User: The target is an ABM domain-containing protein from Novosphingobium, possibly just one domain of it: MAIGGLVRLVPKPGAEAELLERVRDIVEDVRGEPGNVVAYVLRDDANPDDVLMFELFADDAAIAAHRAAPHSHEKGPKIAALLAKPMESQFVETRESLG

The starting design is a 78-residue minibinder: QKLVRLSLLDPDFKVTIELERDPDGEMIVRVFSKNFPRLLRRLRDFDLDFDEEEDGGEPSVRMRLADFARFLRRVLRR

Co-folded model of the target and the binder:
Amino acid sequence: MAIGGLVRLVPKPGAEAELLERVRDIVEDVRGEPGNVVAYVLRDDANPDDVLMFELFADDAAIAAHRAAPHSHEKGPKIAALLAKPMESQFVETRESLG
Amino acid sequence: QKLVRLSLLDPDFKVTIELERDPDGEMIVRVFSKNFPRLLRRLRDFDLDFDEEEDGGEPSVRMRLADFARFLRRVLRR
């Protein structure tokens, strides 16, 4: 069973380009996690300055490892500082293992 | 229920997706592409389950989120 979904990141005015750059950077780290199934950056066409991360993980242990990863602690606060509001999760699970 | 319409920011394979939750709670993805025949060839090459649809005259592929994630792993990581 893969777990995850979409996370919406809304940048502060003027932080749009830096947010995208930092999210693209951390997504490469996330893709390197053993329990990560996929990680991609998406654009919401209705809100083109927003950055979305589409992420799926193999199970709950993989999500826990993701939250504890060094890149999450090192890069996460810098991303959070660029946000106009807290991250929003829009989807949270699938019911099927992705192998 | 359609939730969002999103574009992948991958230069090697540009698609637009719409995410929705069906009445049973299953996450569904509709995939659009300006090169729709190439999208279909890729999906068939990987033997993924999908349905072809036409949404307001625009062709699309409907598939489960799990199958779309498998597609992304196979096509965009090559």

How does it sit?

Expert: Every structure and binding effect here is computed, not measured. The binder's first strand runs alongside a target strand, with backbone hydrogen bonds from binder S7 to target R43 and from binder L9 to target V41. Binder L6 rests against target L6, L42, D44 and L52. The binder's second helix lies across the sheet, placing L65 against target F54 and T94, L72 against Y40, and R73 against V37 and V38. Binder R64 and R70 form salt bridges with target E96.

User: Determine whether binding rises after S7D in the binder.

Expert: No, predicted binding stays about flat, so the starting design remains the incumbent, our best so far. Besides its backbone pairing, binder S7 hydrogen-bonds to target D45. Aspartate would bring like charges together there, but the mutant's placement is too uncertain to say how that is accommodated.

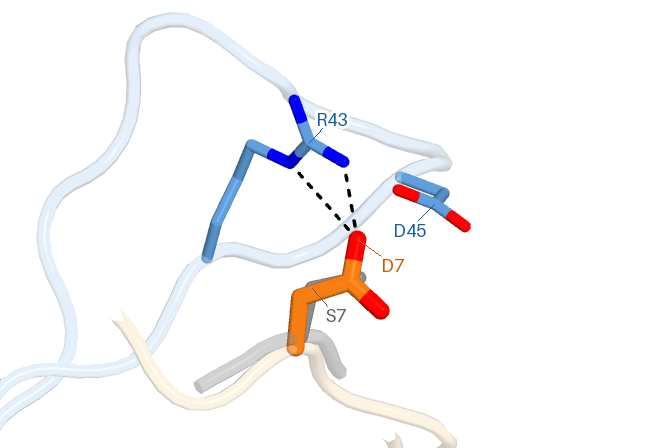
S7D beside target R43 and D45, with the old side chain gray, the new one orange and target residues blue. These views use one predicted model apiece and draw its polar contacts as dashes; only those that persist from model to model count as bonds in the text.

User: How would you characterise the impact of L65Y on the bound state?

Expert: The modelled bound state is destabilised. Binder L65, in the second helix, lies against target F54 and T94. Tyrosine's hydroxyl may lack a partner on this largely nonpolar patch, though no dependable arrangement emerges to confirm that.

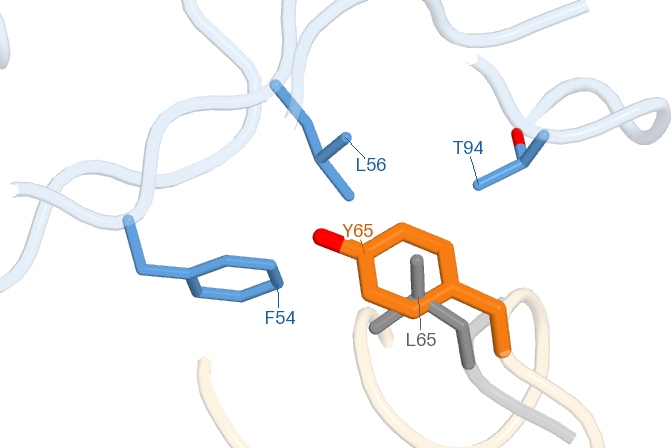
L65Y laid onto the earlier design's pose, with target F54, L56 and T94.

User: Does R73I leave binding intact?

Expert: No, it impairs predicted binding. Binder R73 stretches from the same helix over target V37 and V38 and hydrogen-bonds to the backbone of L98. The mutant cannot be placed reliably, but short, branched isoleucine plausibly lacks the reach or charged tip that suits this spot.

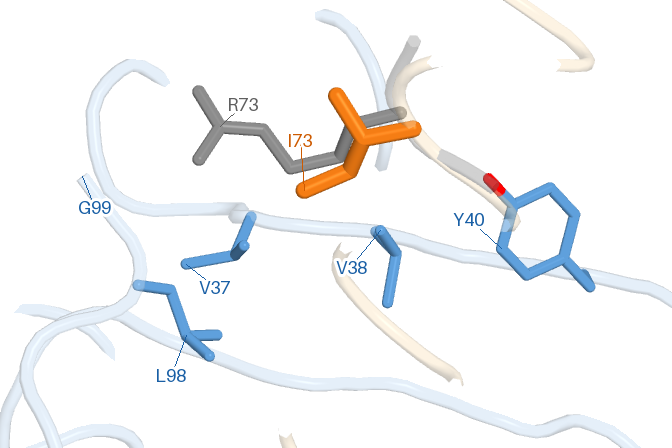
R73I near target V37, V38, Y40, L98 and G99.

User: Does binding rise after L6D?

Expert: No, it is predicted to fall. Binder L6, on the first strand, nestles among three target leucines, L6, L42 and L52, and beside D44. The mutant's position is uncertain, but aspartate would probably bury a charge among those leucines while repelling D44.

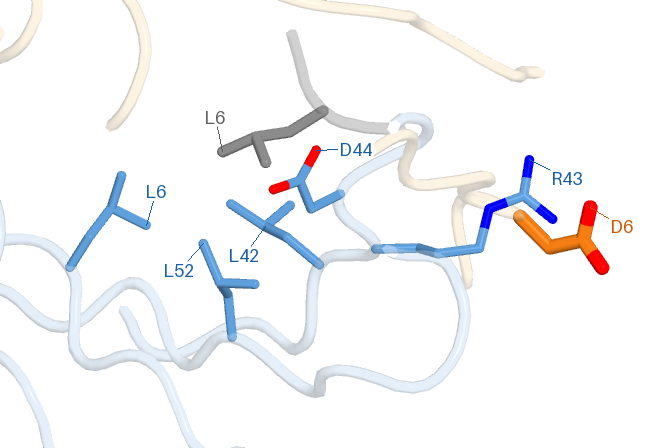
L6D laid onto the earlier design's pose, with target L6, L42, R43, D44 and L52.

User: What does R73K do to the bound state?

Expert: The computed bound state is about as stable, and the incumbent stays. Binder K73 still meets target V37 but gives up V38 and the hydrogen bond to L98. Together with R73I, this suggests that a long, flexible, positive side chain matters more than that particular bond.

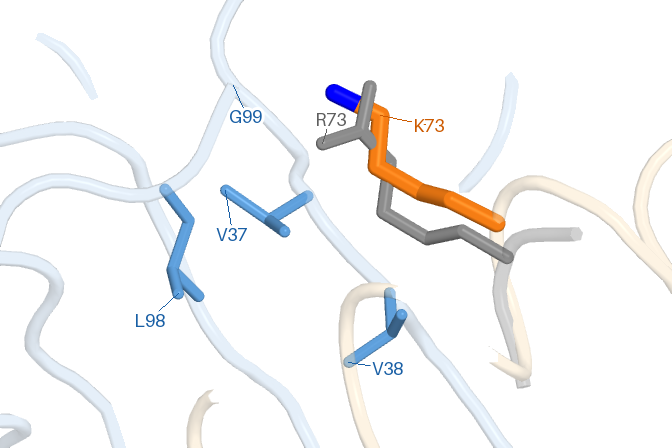
R73K with target V37, V38, L98 and G99.

User: Does L3P leave binding intact?

Expert: Yes, and it improves predicted binding, so this mutant becomes the incumbent. Binder position 3 lies in the loop before the first strand, where neither leucine nor proline keeps a steady contact with the target. Proline might restrain a floppy end, but the contacts don't explain the gain.

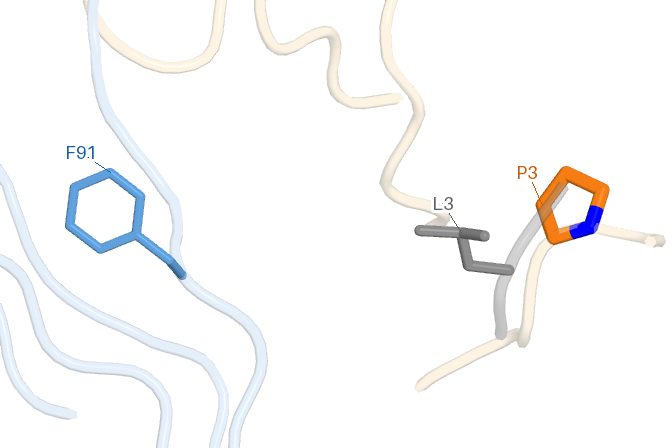
L3P with target F91.

User: Determine whether binding rises after L76Q.

Expert: Yes, predicted binding rises, and L76Q joins L3P in the incumbent. Just past the second helix, binder L76 simply leans on target Y40. Glutamine keeps that contact, lies along target R31, and hydrogen-bonds to R31 and the backbone of A39. Its amide seems well matched to this polar rim. Meanwhile binder L72 gains target F54, and binder L65 loses a contact with target L56.

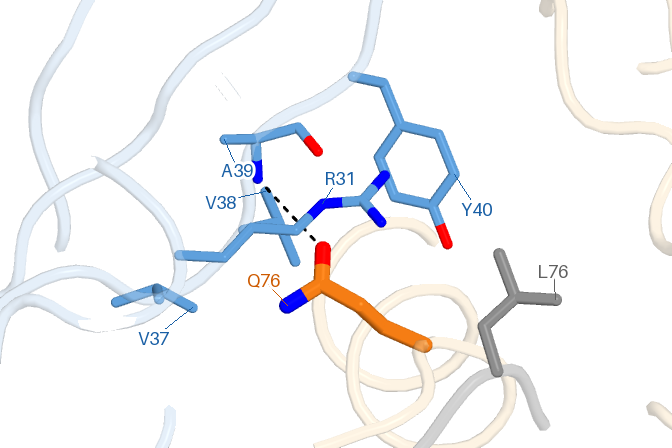
L76Q with target R31, V37, V38, A39 and Y40.

User: How would you characterise the impact of S7T on the bound state?

Expert: It is essentially unaltered in the prediction, so S7 stays. Threonine retains a hydroxyl and reproduces both the backbone pairing with target R43 and the hydrogen bond to D45. Its extra methyl apparently adds little.

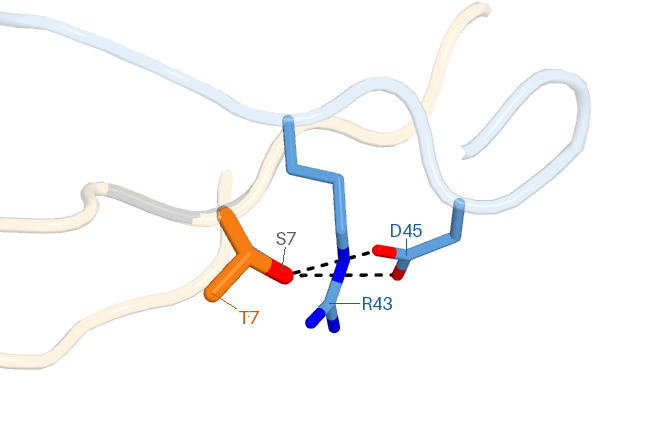
S7T beside target R43 and D45.

User: Does D10R leave binding intact?

Expert: Yes, predicted binding is essentially untouched, and the incumbent stands. In the loop after the binder's first strand, aspartate and arginine both rest against target Y40. Since reversing the charge changes so little, this contact probably isn't driven by charge.

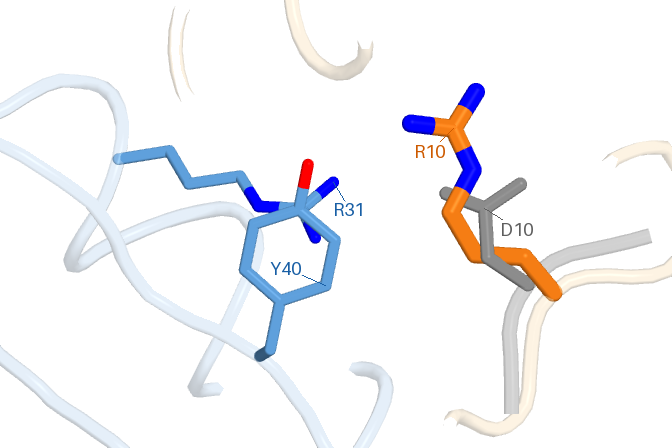
D10R with target R31 and Y40.

User: Does binding rise after R78Q?

Expert: No, it is predicted to stay flat, and the mutation is not kept. The binder's last residue has no lasting target contact in either form. Elsewhere, binder R21 gains a salt bridge with target E93 and binder M27 meets V92, without a clear benefit.

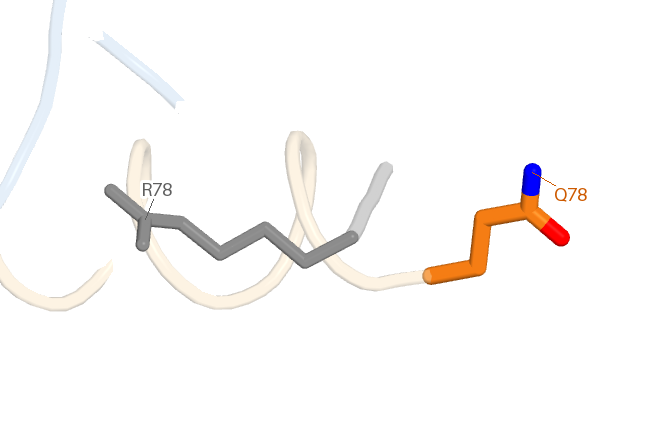
R78Q, with the old binder laid onto the new pose and no target residue close enough to draw.

User: How does S7P affect the bound state?

Expert: The modelled bound state is strongly destabilised. Binder S7 pairs with the backbone of target R43 and bonds to D45. Proline has no backbone NH or hydroxyl and fits poorly within strands. No trustworthy complex emerges, but with aspartate and threonine tolerated, disrupted strand pairing is the likely cause.

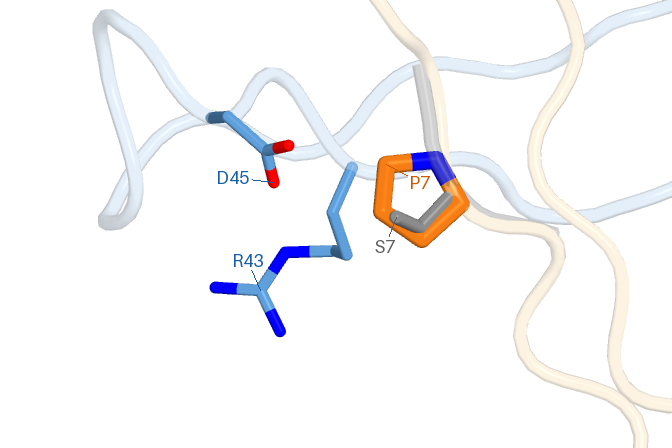
S7P beside target R43 and D45.

User: Does R5A+L9S+R64K+R73K leave binding intact?

Expert: No, it severely impairs predicted binding. Binder L9 pairs with the backbone of target V41 and lies against V41, L42 and R43, whereas S9 holds none of these. Binder L6 also loses target L6, D44 and L52, and K73 only grazes V37 and V38.

Binder K64 preserves the salt bridge to target E96, A5 gains a backbone bond to R43, and E26 gains a salt bridge to R95, yet these do not compensate. Losing the leucine is a plausible cause, though L9S is not tested alone.

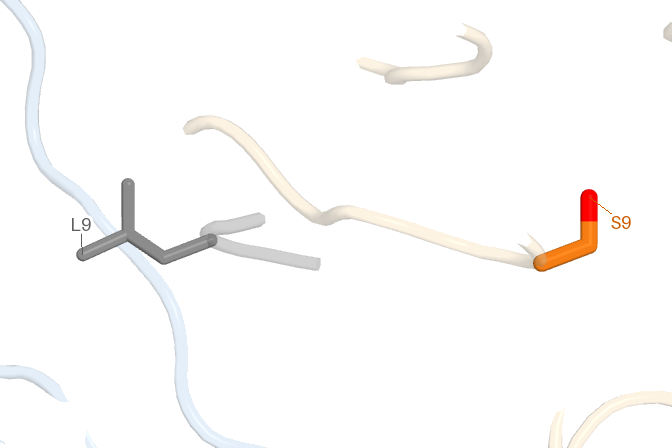
L9S, with the old binder laid onto the new pose and no target residue close enough to draw.

User: Determine whether binding rises after D10H+L19F+E26V+L65F.

Expert: Yes, predicted binding rises sharply, and all four mutations enter the incumbent. On the binder's second strand, L19 only brushes target L6, while F19 engages L6, F54 and F91. Binder F65 keeps target F54 and trades V92 and T94 for L56, F91 and E93. Binder H10 stays against target Y40, and V26 drops the contact E26 makes with R95.

Elsewhere, binder R21 gains a salt bridge to target E93 and a hydrogen bond to the V92 backbone. Binder L9 reaches target R24, while binder L8 and L9 lose L42 and binder L6 loses target L6. The two phenylalanines plausibly cover the target's hydrophobic sheet more fully, without tyrosine's hydroxyl to satisfy, but no single mutation can be credited.

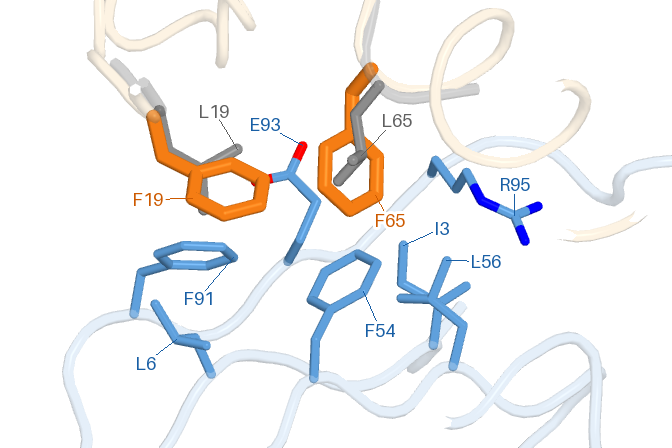
L65F and L19F with target I3, L6, F54, L56, F91, E93 and R95.

User: How would you characterise the impact of R5Y on the bound state?

Expert: The computed bound state is greatly destabilised. Just before the binder's first strand, both arginine and tyrosine only skim target R43, D44 and D45. A positive charge may help near those aspartates, but the contacts don't account for so large a loss.

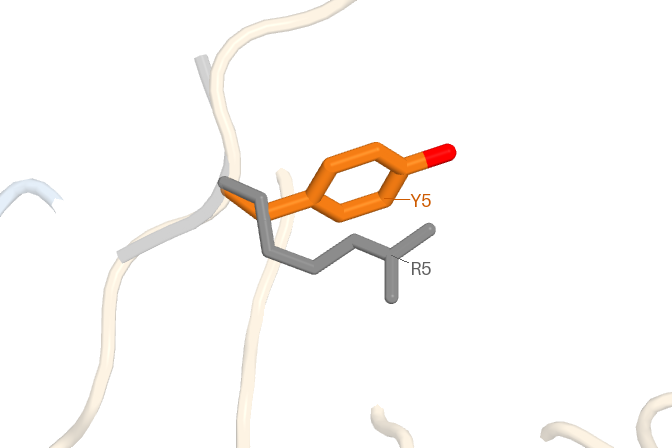
R5Y, with no target residue close enough to draw.

User: Does I17N+M27H+A66L+Q76Y leave binding intact?

Expert: No, predicted binding is badly impaired. In the incumbent, binder M27 on the third strand lies against target F91 and E93, and Q76 hydrogen-bonds to R31, A39 and Y40. Binder I17 and A66 make only glancing contact with target L42 and L98, respectively. Tyrosine might not fit glutamine's bonding geometry, and asparagine might weaken the binder's core, but the mutant has no reliable placement and the effects are inseparable.

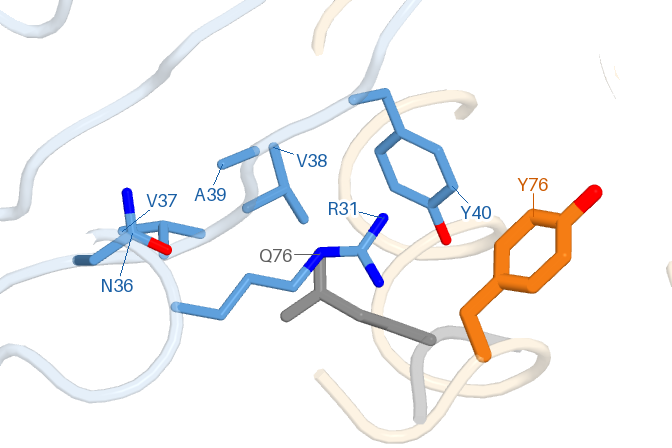
Q76Y laid onto the earlier design's pose, with target R31, N36, V37, V38, A39 and Y40.

User: Does binding rise after L6I+R21K+F68Y+Q76V?

Expert: No, it is predicted to fall steeply. All four binder positions touch the target: L6 at L42, D44 and L52, R21 at V92 and E93, F68 at F54, and Q76 around R31. Valine cannot make glutamine's side-chain hydrogen bonds, and the other swaps alter shape or polarity. With the mutant's arrangement unresolved, any could contribute.

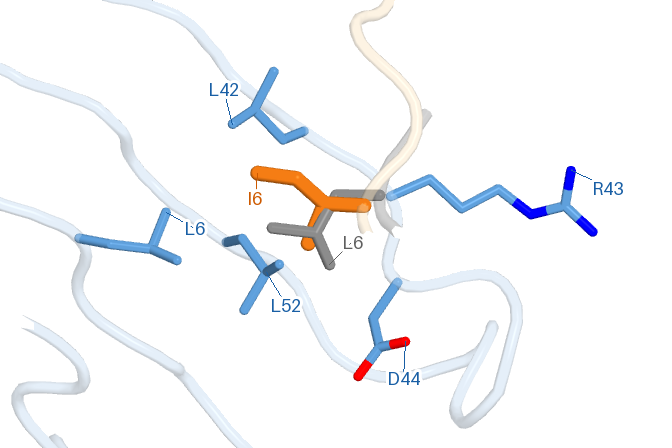
L6I with target L6, L42, R43, D44 and L52.

User: What does V4S+F19S+V75I+Q76E do to the bound state?

Expert: The modelled bound state is much less stable. The binder shifts, and its small S19 only grazes target L6 and Q90, abandoning F54 and F91. Binder R21 loses target V92 and E93, and L9 loses R24. Binder positions 4 and 75, marginal already, touch even less.

Binder E76 forms a salt bridge with target R31 and hydrogen-bonds to Y40, though the A39 bond goes. Binder L8, L9 and M27 pick up target L42, R43 and V92, respectively. Lost aromatic packing may outweigh these gains, but that is not isolated.

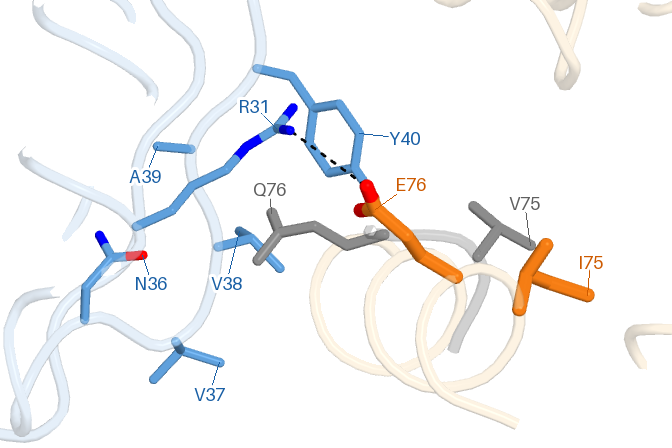
Q76E and V75I with target R31, N36, V37, V38, A39 and Y40.

User: Does S7E+F19Y+L72E+V75L leave binding intact?

Expert: No, it heavily impairs predicted binding. Binder L72 lies against target Y40 and F54, so glutamate would put a charge among aromatic rings. Binder Y19 would bring a hydroxyl to the nonpolar patch F19 covers, and E7 would approach target D45. Position 75 merely skirts target Y40. These are suspicions only, since the mutant settles into no credible arrangement.

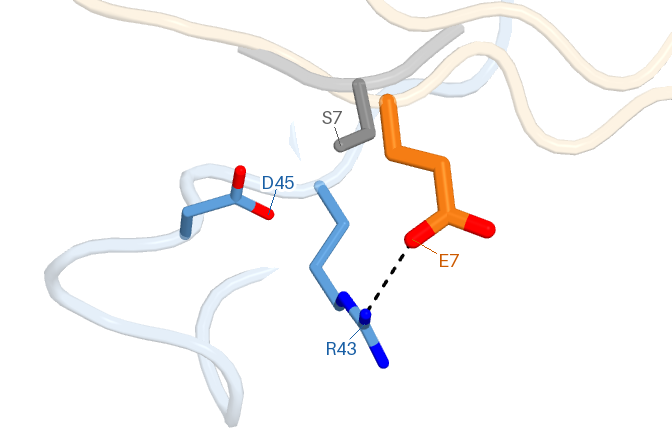
S7E beside target R43 and D45.

User: Which design is best overall?

Expert: The one carrying L3P+D10H+L19F+E26V+L65F+L76Q. It is predicted to bind far better than the start, with a confidently modelled interface: QKPVRLSLLHPDFKVTIEFERDPDGVMIVRVFSKNFPRLLRRLRDFDLDFDEEEDGGEPSVRMRFADFARFLRRVQRR

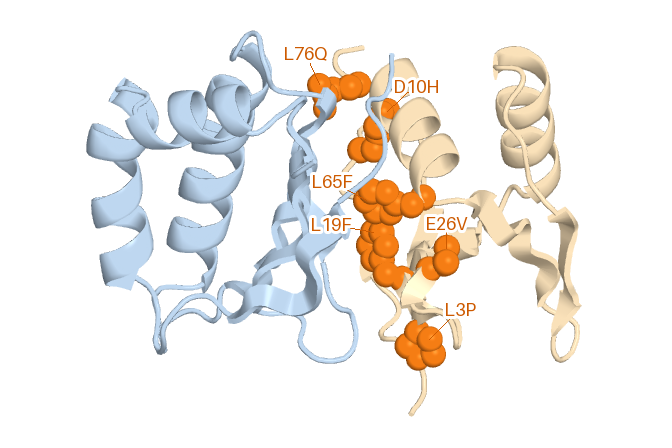
The whole final complex, with the target pale blue, the binder pale orange and side chains that differ from the start as orange spheres.

User: What does this target want from a binder?

Expert: The predictions favor a strand paired with target V41 and R43, with serine or threonine at binder position 7 and leucines at 6 and 9. They favor hydrophobic coverage of target F54, F91 and Y40, supplied by binder F19, M27, F65, F68 and L72, although the evidence there comes mostly from combined mutations. Around the rim, they favor glutamine at 76 for target R31 and A39, and arginine or lysine at 73. The best design also uses R21 to reach target E93. Proline at 3 and arginine at 5 are preferred for reasons that remain unclear.

The predictions argue against proline at 7, aspartate at 6, tyrosine at 5 or 65, and isoleucine at 73. More tentatively, they discourage small polar residues at 9 and 19 and a charge at 72.